User: The target is a lipocalin-like domain-containing protein from an Alphaproteobacteria bacterium: MGIKLEELDGRYEIRSETSDGGPYRINGDGVTEVKDGRTYRKDQNGFIWESRFSISGKDKIMLESTLDPSLADEDFFIKDNKNNLTREKVTYKGELIVREERGRLVLRGEIKHGIVTTRITMTRINA

The starting nanobody, numbered sequentially, is: QVKLEESGGGSVQTGGSLRLTCAASGRTVSKYALGWFRQAPGKEREFVSGITDRKIPIGYADSVKGRFTISRDNAKNTVDLQMNSLKPEDTAIYYCAALEEQTPGLFIGYKVYWGQGTQVTVSS

The predicted pose of the binder on its target:
Amino acid sequence: MGIKLEELDGRYEIRSETSDGGPYRINGDGVTEVKDGRTYRKDQNGFIWESRFSISGKDKIMLESTLDPSLADEDFFIKDNKNNLTREKVTYKGELIVREERGRLVLRGEIKHGIVTTRITMTRINA
Amino acid sequence: QVKLEESGGGSVQTGGSLRLTCAASGRTVSKYALGWFRQAPGKEREFVSGITDRKIPIGYADSVKGRFTISRDNAKNTVDLQMNSLKPEDTAIYYCAALEEQTPGLFIGYKVYWGQGTQVTVSS
């Protein structure tokens, strides 16, 4: 008995913070839609964010999140797994714990690419 | 607006050393990370190294690790690249870069402002 992938569908409030080996920096709050264990977003700078969820255990899921800068302005770079700058896509991976908190589904954990770590909390909001 | 002026390029034999310097100026330049990229003939521009305003190196390309050292003088707003044990493969135009942090969601990204470049040629 454990969570099924389709039970993750819905709209989520996202809070996160990121470190590249130094202090964590708070990212902006966001909202995203999870459908069939996937999210997709293109931001105003042309960065493409794609994420996949998969079941990794009882009350545990794996999140793979890919940032693709290829459609962004050619002067934009992102950090790779060695803390170098690249225009190649980068995939962050990590395990999130699934819990019910105050009647809402909450996904909490860390995703990593090399030394770059993002602590993430996703809270499902009413659809 | 940031201005970047490179100096110190030139020709050297294999095993030699060069020191590149970049003077950065403009509003808020003291808050930018600074760094170096290079472009060899027929290849795409590649990251070499960067250094934050707190003098913490951002990284070194694998091909230069152990041979190149980046450093920064915040009073002069200069960034230096000490290049030792040079090889013919290091031949390239070296570009000074100012790195403006961007925060695109879950990741740290940079917008890069480029200098005009300085030629480094390493002969056999």

Reply: All structures and effects here are computed, and none has been confirmed by experiment.

User: What happens on changing the nanobody's glycine 59 to glutamine and valine 112 to tyrosine?

Reply: Gly59, in CDR2, grazes target Asn83 and Asn84. Val112, in CDR3, pairs its backbone with target Asp75 and rests against Phe77. The mutant is predicted to be very harmful. Tyr112 keeps those contacts, but Gln59 finds no steady partner, and the framework loses its hold on target Lys82 and Asn84. Crowding at 59 may contribute, though either change could be responsible.

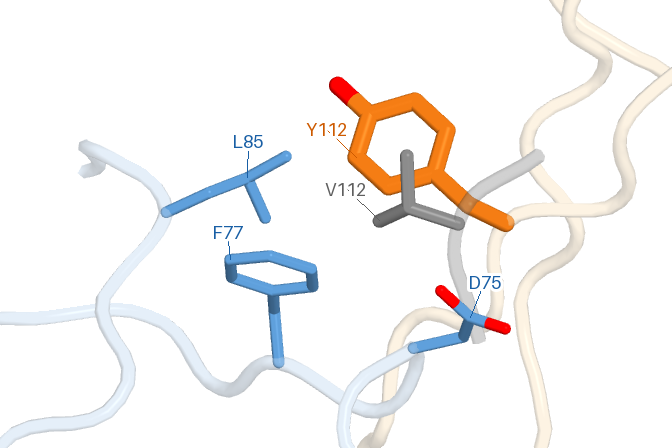
Valine 112 to tyrosine beside target Asp75, Phe77 and Leu85, with the old side chain gray, the new one orange and target residues blue. In every panel, a dashed line is a polar contact in that particular model; the text goes by what most predictions agree on, which may be fewer bonds.

User: And glutamine 102 to methionine with phenylalanine 107 to glycine?

Reply: In CDR3, Gln102 touches target Phe76, while Phe107 lies against target Trp49, Leu67 and Tyr92. The calculation favors this pair, making it the working design. Met102 reaches both Phe47 and Phe76 on the target. Gly107 makes little contact, but binder Pro104 now meets target Leu67. Methionine may suit the aromatic surface while glycine lets the loop resettle.

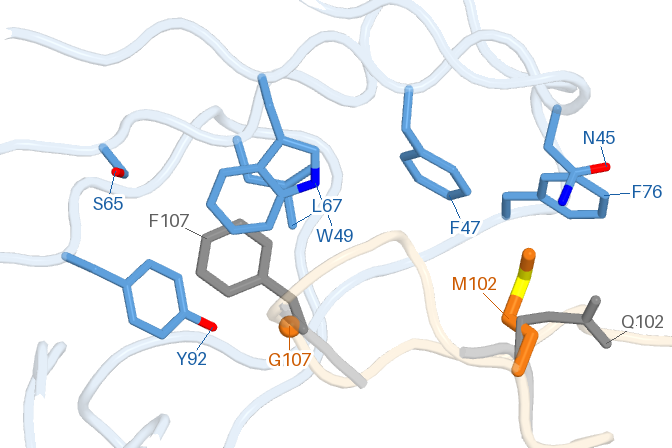
Glutamine 102 to methionine and phenylalanine 107 to glycine, with target Phe47, Trp49, Phe76 and Tyr92.

User: What about leucine 106 to histidine?

Reply: This CDR3 leucine sits against target Trp49 and Thr118, its backbone hydrogen-bonding to Thr18 and Thr118. Histidine is predicted to be harmless but no improvement, so leucine stays. It keeps those contacts and bonds to target Ser16, a gain perhaps offset by binder Thr103 leaving target Asn27.

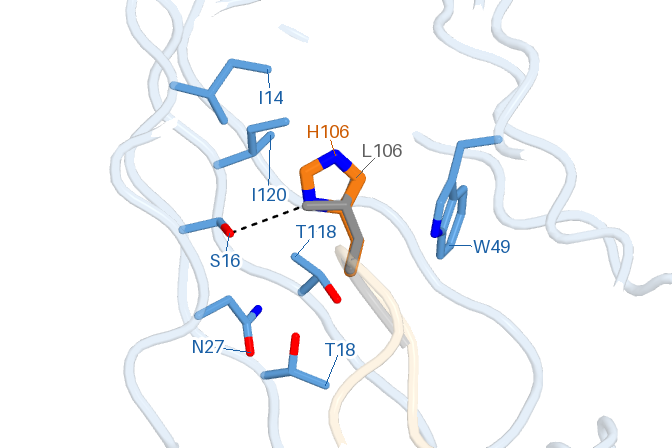
Leucine 106 to histidine among target Ser16, Thr18, Trp49 and Thr118.

User: Suppose we change glycine 105 to glutamine and glycine 109 to leucine?

Reply: Both CDR3 glycines only brush the target, Gly105 at Asn27, Asp43 and Trp49, and Gly109 at Phe77 and Ile78. Together the changes are predicted to be helpful, and they join the working design. Gln105 hydrogen-bonds to target Arg41 and, through its backbone, Ser16. Leu109 nestles against target Phe47 and Phe76, and the loop gains backbone bonds to target Asn27 and Gly28. The side chains probably fill unused space, though their shares cannot be separated.

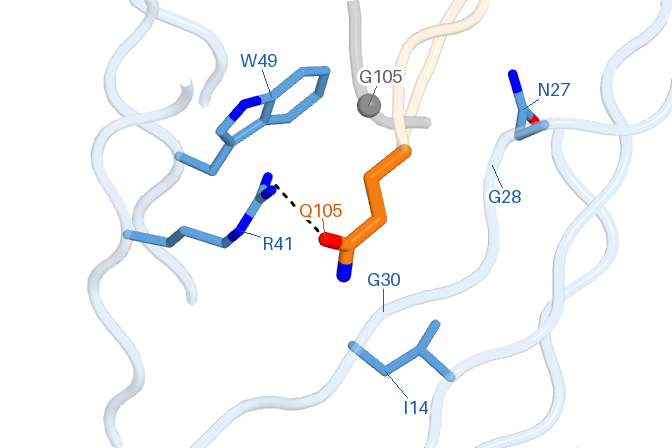
Glycine 105 to glutamine near target Asn27, Arg41 and Trp49.

User: How does glutamine 105 to proline fare?

Reply: Gln105 bonds to target Ser16 and Arg41. The calculation is essentially indifferent to proline, and glutamine is retained. Pro105 keeps the backbone bond to Ser16 and trades Arg41 for packing against target Trp49, suggesting that the Arg41 bond is replaceable.

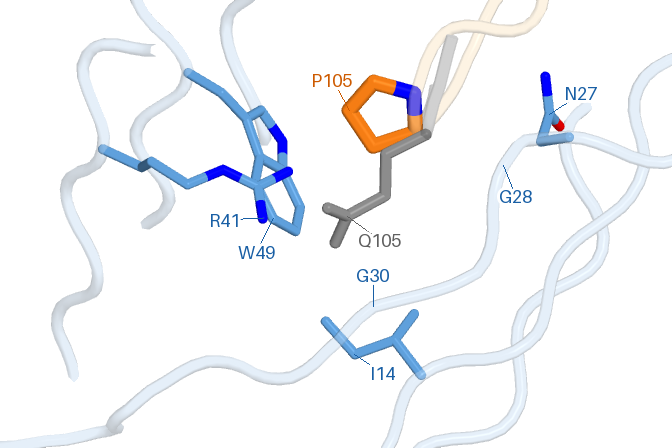
Glutamine 105 to proline near target Asn27, Arg41 and Trp49.

User: And glutamine 105 to histidine with valine 112 to lysine?

Reply: These replace the residues holding target Ser16 and Arg41, and Asp75 and Phe77, respectively. The calculation strongly disfavors the mutant, so it is dropped. His105 moves to target Thr18 and Asn27, while Lys112 has no lasting contact. Losing the backbone pairing with Asp75 is a plausible cause, although histidine may contribute.

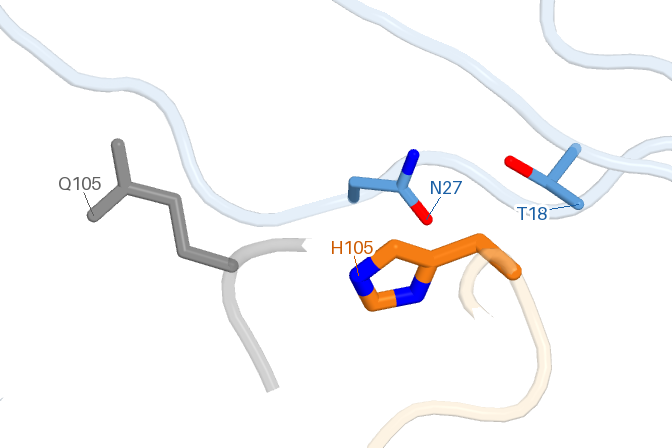
Glutamine 105 to histidine near target Thr18 and Asn27, with the old binder overlaid on the new pose.

User: What of glutamine 105 to tryptophan with leucine 106 to threonine?

Reply: Gln105 has its bonds to target Ser16 and Arg41, and Leu106 now lies against target Trp49, Tyr92 and Thr118. This combination is predicted to be harmful and is not kept. The nanobody shifts, putting Trp105 on Trp49 and Thr106 by target Arg25. Binder Pro104 loses its bonds to target Asn27 and Gly28, perhaps because the bulky ring displaces the loop.

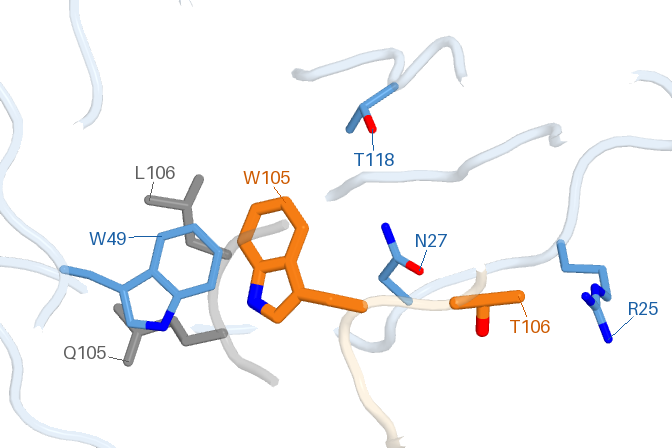
Glutamine 105 to tryptophan and leucine 106 to threonine near target Arg25 and Trp49, with the old binder overlaid on the new pose.

User: How about glutamine 105 to phenylalanine with isoleucine 108 to threonine?

Reply: Gln105 reaches target Ser16 and Arg41. Ile108, also in CDR3, touches target Thr18, Asp20, Arg25 and Lys79, pairing backbones with the last. The pair is disfavored by the calculation and set aside. Phe105 exchanges Arg41 for target Ile14 and Trp49. Thr108 holds Lys79 and hydrogen-bonds to Arg25, but leaves Thr18 and Asp20, so reduced packing may be part of the cost.

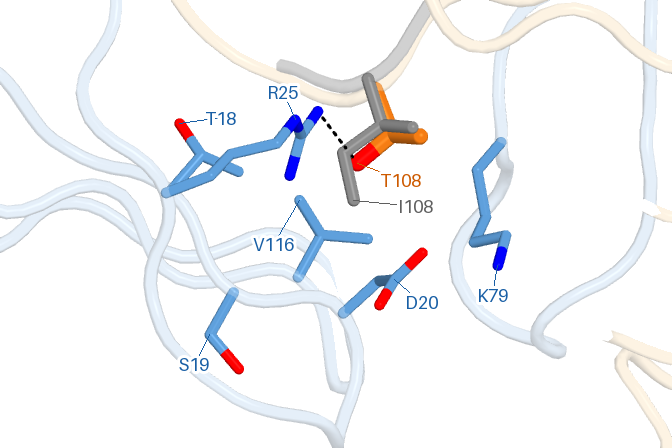
Isoleucine 108 to threonine among target Thr18, Asp20, Arg25 and Lys79.

User: And methionine 102 to leucine with isoleucine 108 to threonine?

Reply: Met102 rests on target Phe76, and Ile108 spans target Thr18, Asp20, Arg25 and Lys79. The predicted effect is very harmful, and both original residues stay. Leu102 scarcely reaches Phe76, binder Leu109 leaves it too, and Thr108 retains only Lys79. Both positions seem to lose useful packing, though neither change is isolated.

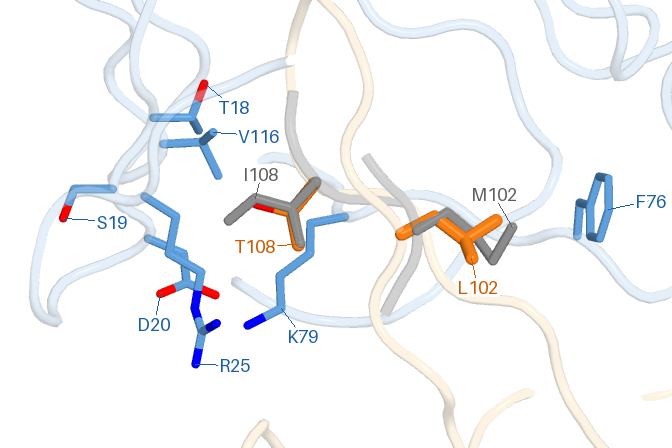
Methionine 102 to leucine and isoleucine 108 to threonine, with target Arg25, Phe76 and Lys79.

User: What about glutamate 101 to threonine with leucine 106 to histidine?

Reply: Glu101, in CDR3, forms a salt bridge with target Arg25, while Leu106 contacts target Trp49, Tyr92 and Thr118. This mutant is heavily disfavored by the calculation and is discarded. Thr101 touches Arg25 without pairing with its charge. His106 keeps Trp49 and bonds to target Ser65. Histidine was tolerated earlier, which points toward the lost salt bridge, but the surrounding loop has changed since then.

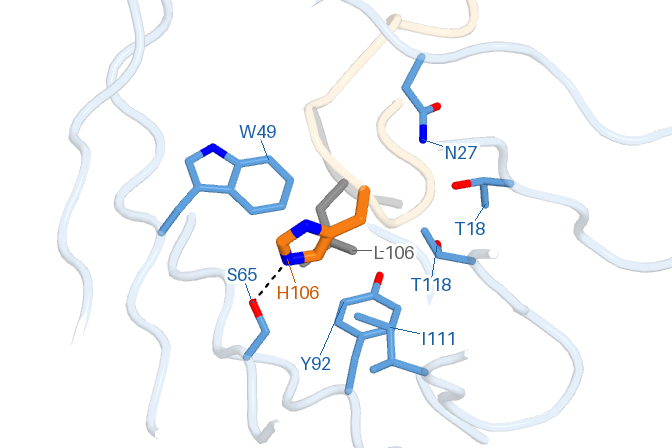
Leucine 106 to histidine among target Trp49, Ser65, Tyr92 and Thr118.

User: And isoleucine 58 to leucine with leucine 99 to methionine?

Reply: Ile58, in CDR2, skims target Lys79 and Asn83, and Leu99, in CDR3, meets target Leu85. The swaps are predicted to be harmless, without benefit, so the working design stands. Each replacement makes the same contacts as before, probably because it is similarly sized and hydrophobic.

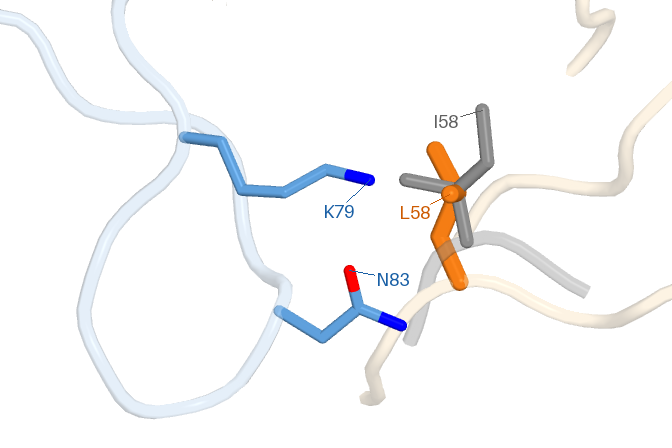
Isoleucine 58 to leucine beside target Lys79 and Asn83.

User: What does threonine 103 to aspartate do?

Reply: This CDR3 threonine leans on target Asn27. Aspartate is predicted to be harmful and is not adopted. It bonds to the backbone of target Gly28, but binder Pro104 and Gly107 lose their bonds to Asn27, and Gln105 releases target Arg41. The new bond apparently fails to repay that rearrangement.

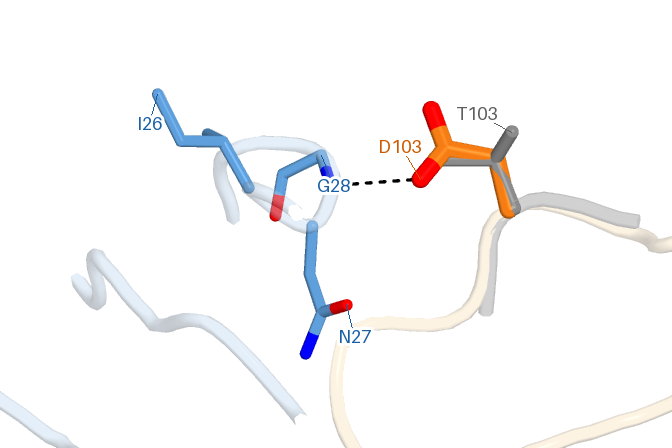
Threonine 103 to aspartate beside target Ile26, Asn27 and Gly28.

User: What about glycine 59 to leucine with glutamate 101 to tryptophan?

Reply: Gly59 lightly touches target Asn83 and Asn84, and Glu101 pairs with target Arg25. The calculation disfavors the mutant, leaving the working design unchanged. Leu59 presses against both asparagines, and Trp101 covers target Thr18, Asp20 and Arg25, but the salt bridge is gone. The framework also loses the same contacts with target Lys82 and Asn84 as with Gln59, suggesting that a side chain there gets in the way.

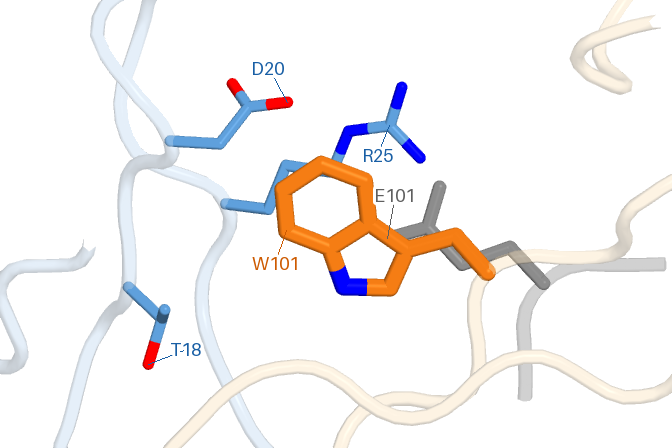
Glutamate 101 to tryptophan near target Thr18, Asp20 and Arg25.

User: And valine 112 to glutamine on its own?

Reply: Val112 pairs backbones with target Asp75 and sits against Phe77. Glutamine is predicted to be severely harmful, so valine remains. Gln112 makes no stable contact, the nanobody shifts, and the loop's bonds from Pro104 to target Asn27 and Gly28 disappear. Compact, hydrophobic valine favors an extended backbone and probably helps anchor this end of CDR3.

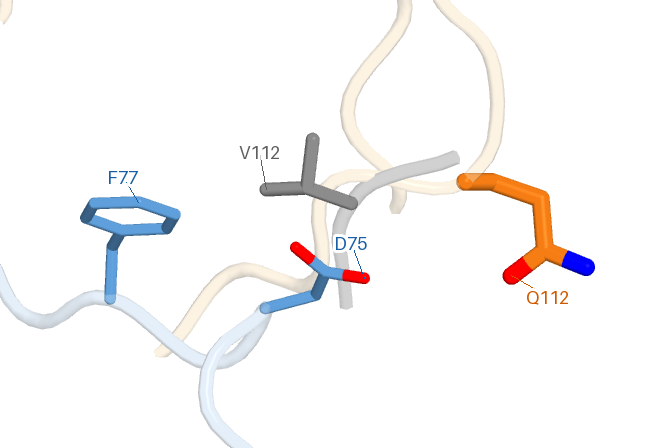
Valine 112 to glutamine beside target Asp75 and Phe77.

User: How does lysine 111 to arginine do?

Reply: This CDR3 lysine lies against target Phe76. Arginine is favored by the calculation and enters the working design. It still contacts Phe76, where its flat, charged group may sit well on the ring. The pose also shifts: binder Arg54 gains a salt bridge with target Asp20, despite approaching the like-charged Arg25, and Met102 reaches target Asn45. The local contact alone does not explain the gain.

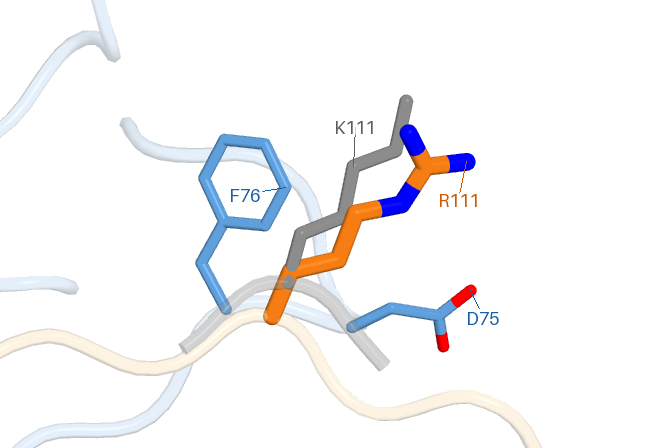
Lysine 111 to arginine beside target Asp75 and Phe76.

User: What about glutamine 105 to alanine with leucine 109 to phenylalanine?

Reply: In the shifted pose, Gln105 bonds to target Thr18 and Thr118 and touches Trp49, while Leu109 fits against target Phe47, Trp49 and Leu67. The calculation strongly disfavors this pair, and neither change is kept. Ala105 has only a backbone bond to target Asn27. Phe109 keeps Phe47 but trades the others for target Ile78, and binder Arg54 loses its salt bridge. Lost hydrogen bonds and a poorly fitting ring could both matter.

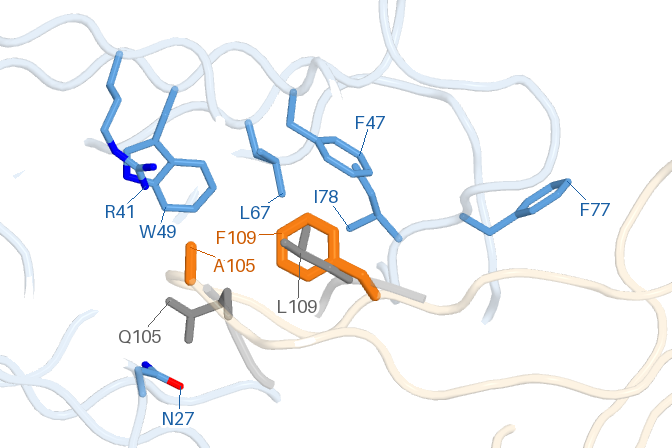
Glutamine 105 to alanine and leucine 109 to phenylalanine, with target Asn27, Phe47, Trp49 and Ile78.

User: And leucine 106 to phenylalanine?

Reply: Leu106 now touches target Arg25, with a backbone bond to Asn27. The change is predicted to be harmful, so leucine is kept. Phe106 settles among target Trp49, Ser65, Tyr92, Ile111 and Thr118, but the pose moves, separating binder Phe37 from target Leu85 and binder Arg54 from target Asp20. The extra packing seems not to make up for those losses.

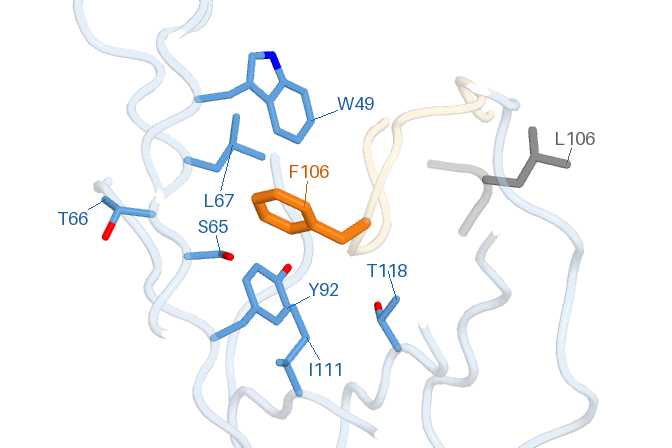
Leucine 106 to phenylalanine among target Trp49, Tyr92 and Thr118, with the old binder overlaid on the new pose.

User: Which design comes out best overall?

Reply: The one combining glutamine 102 to methionine, glycine 105 to glutamine, phenylalanine 107 to glycine, glycine 109 to leucine and lysine 111 to arginine. It is predicted to be far better than the start, with a confidently modelled interface.

Its sequence is: QVKLEESGGGSVQTGGSLRLTCAASGRTVSKYALGWFRQAPGKEREFVSGITDRKIPIGYADSVKGRFTISRDNAKNTVDLQMNSLKPEDTAIYYCAALEEMTPQLGILYRVYWGQGTQVTVSS

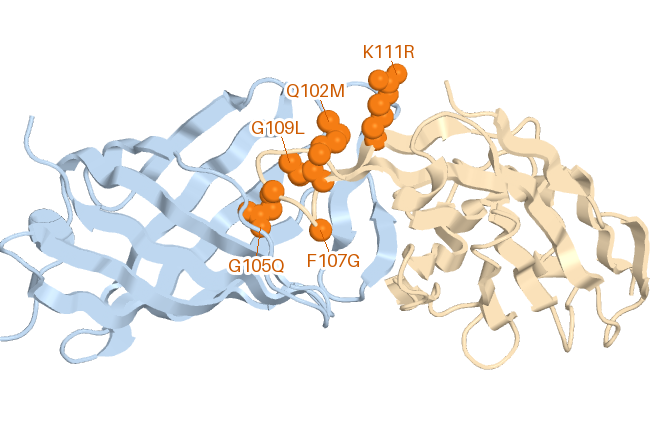
The final complex, with the target pale blue, the binder pale orange and the side chains that differ from the start as orange spheres.

User: What does this target want from a binder?

Reply: The predictions favor a CDR3 that pairs its backbone with target Asp75, Phe77 and Lys79, through binder Val112, Tyr110 and Ile108. Position 112 does best with compact, hydrophobic valine, and 108 appears to prefer isoleucine to threonine.

The target's nonpolar surfaces are covered by binder Leu109 at Phe47, Trp49 and Leu67, by Met102 and Arg111 at Phe76, and by Leu99 and the framework's Phe37, Phe47 and Trp114 around target Phe77 and Leu85. Salt bridges join binder Glu101, Arg54 and Asp62 to target Arg25, Asp20 and Lys82, respectively. Glutamine suits 105, though proline is tolerated in an earlier pose, and glycine serves at 107.

The predictions argue against long polar side chains at 112, aspartate at 103 and phenylalanine at 106. Less certainly, since these appear only in paired changes, they discourage enlarging Gly59, removing the charge at 101 and placing aromatic rings at 105 or 109. Added contacts are favored only when the rest of the interface can accommodate them.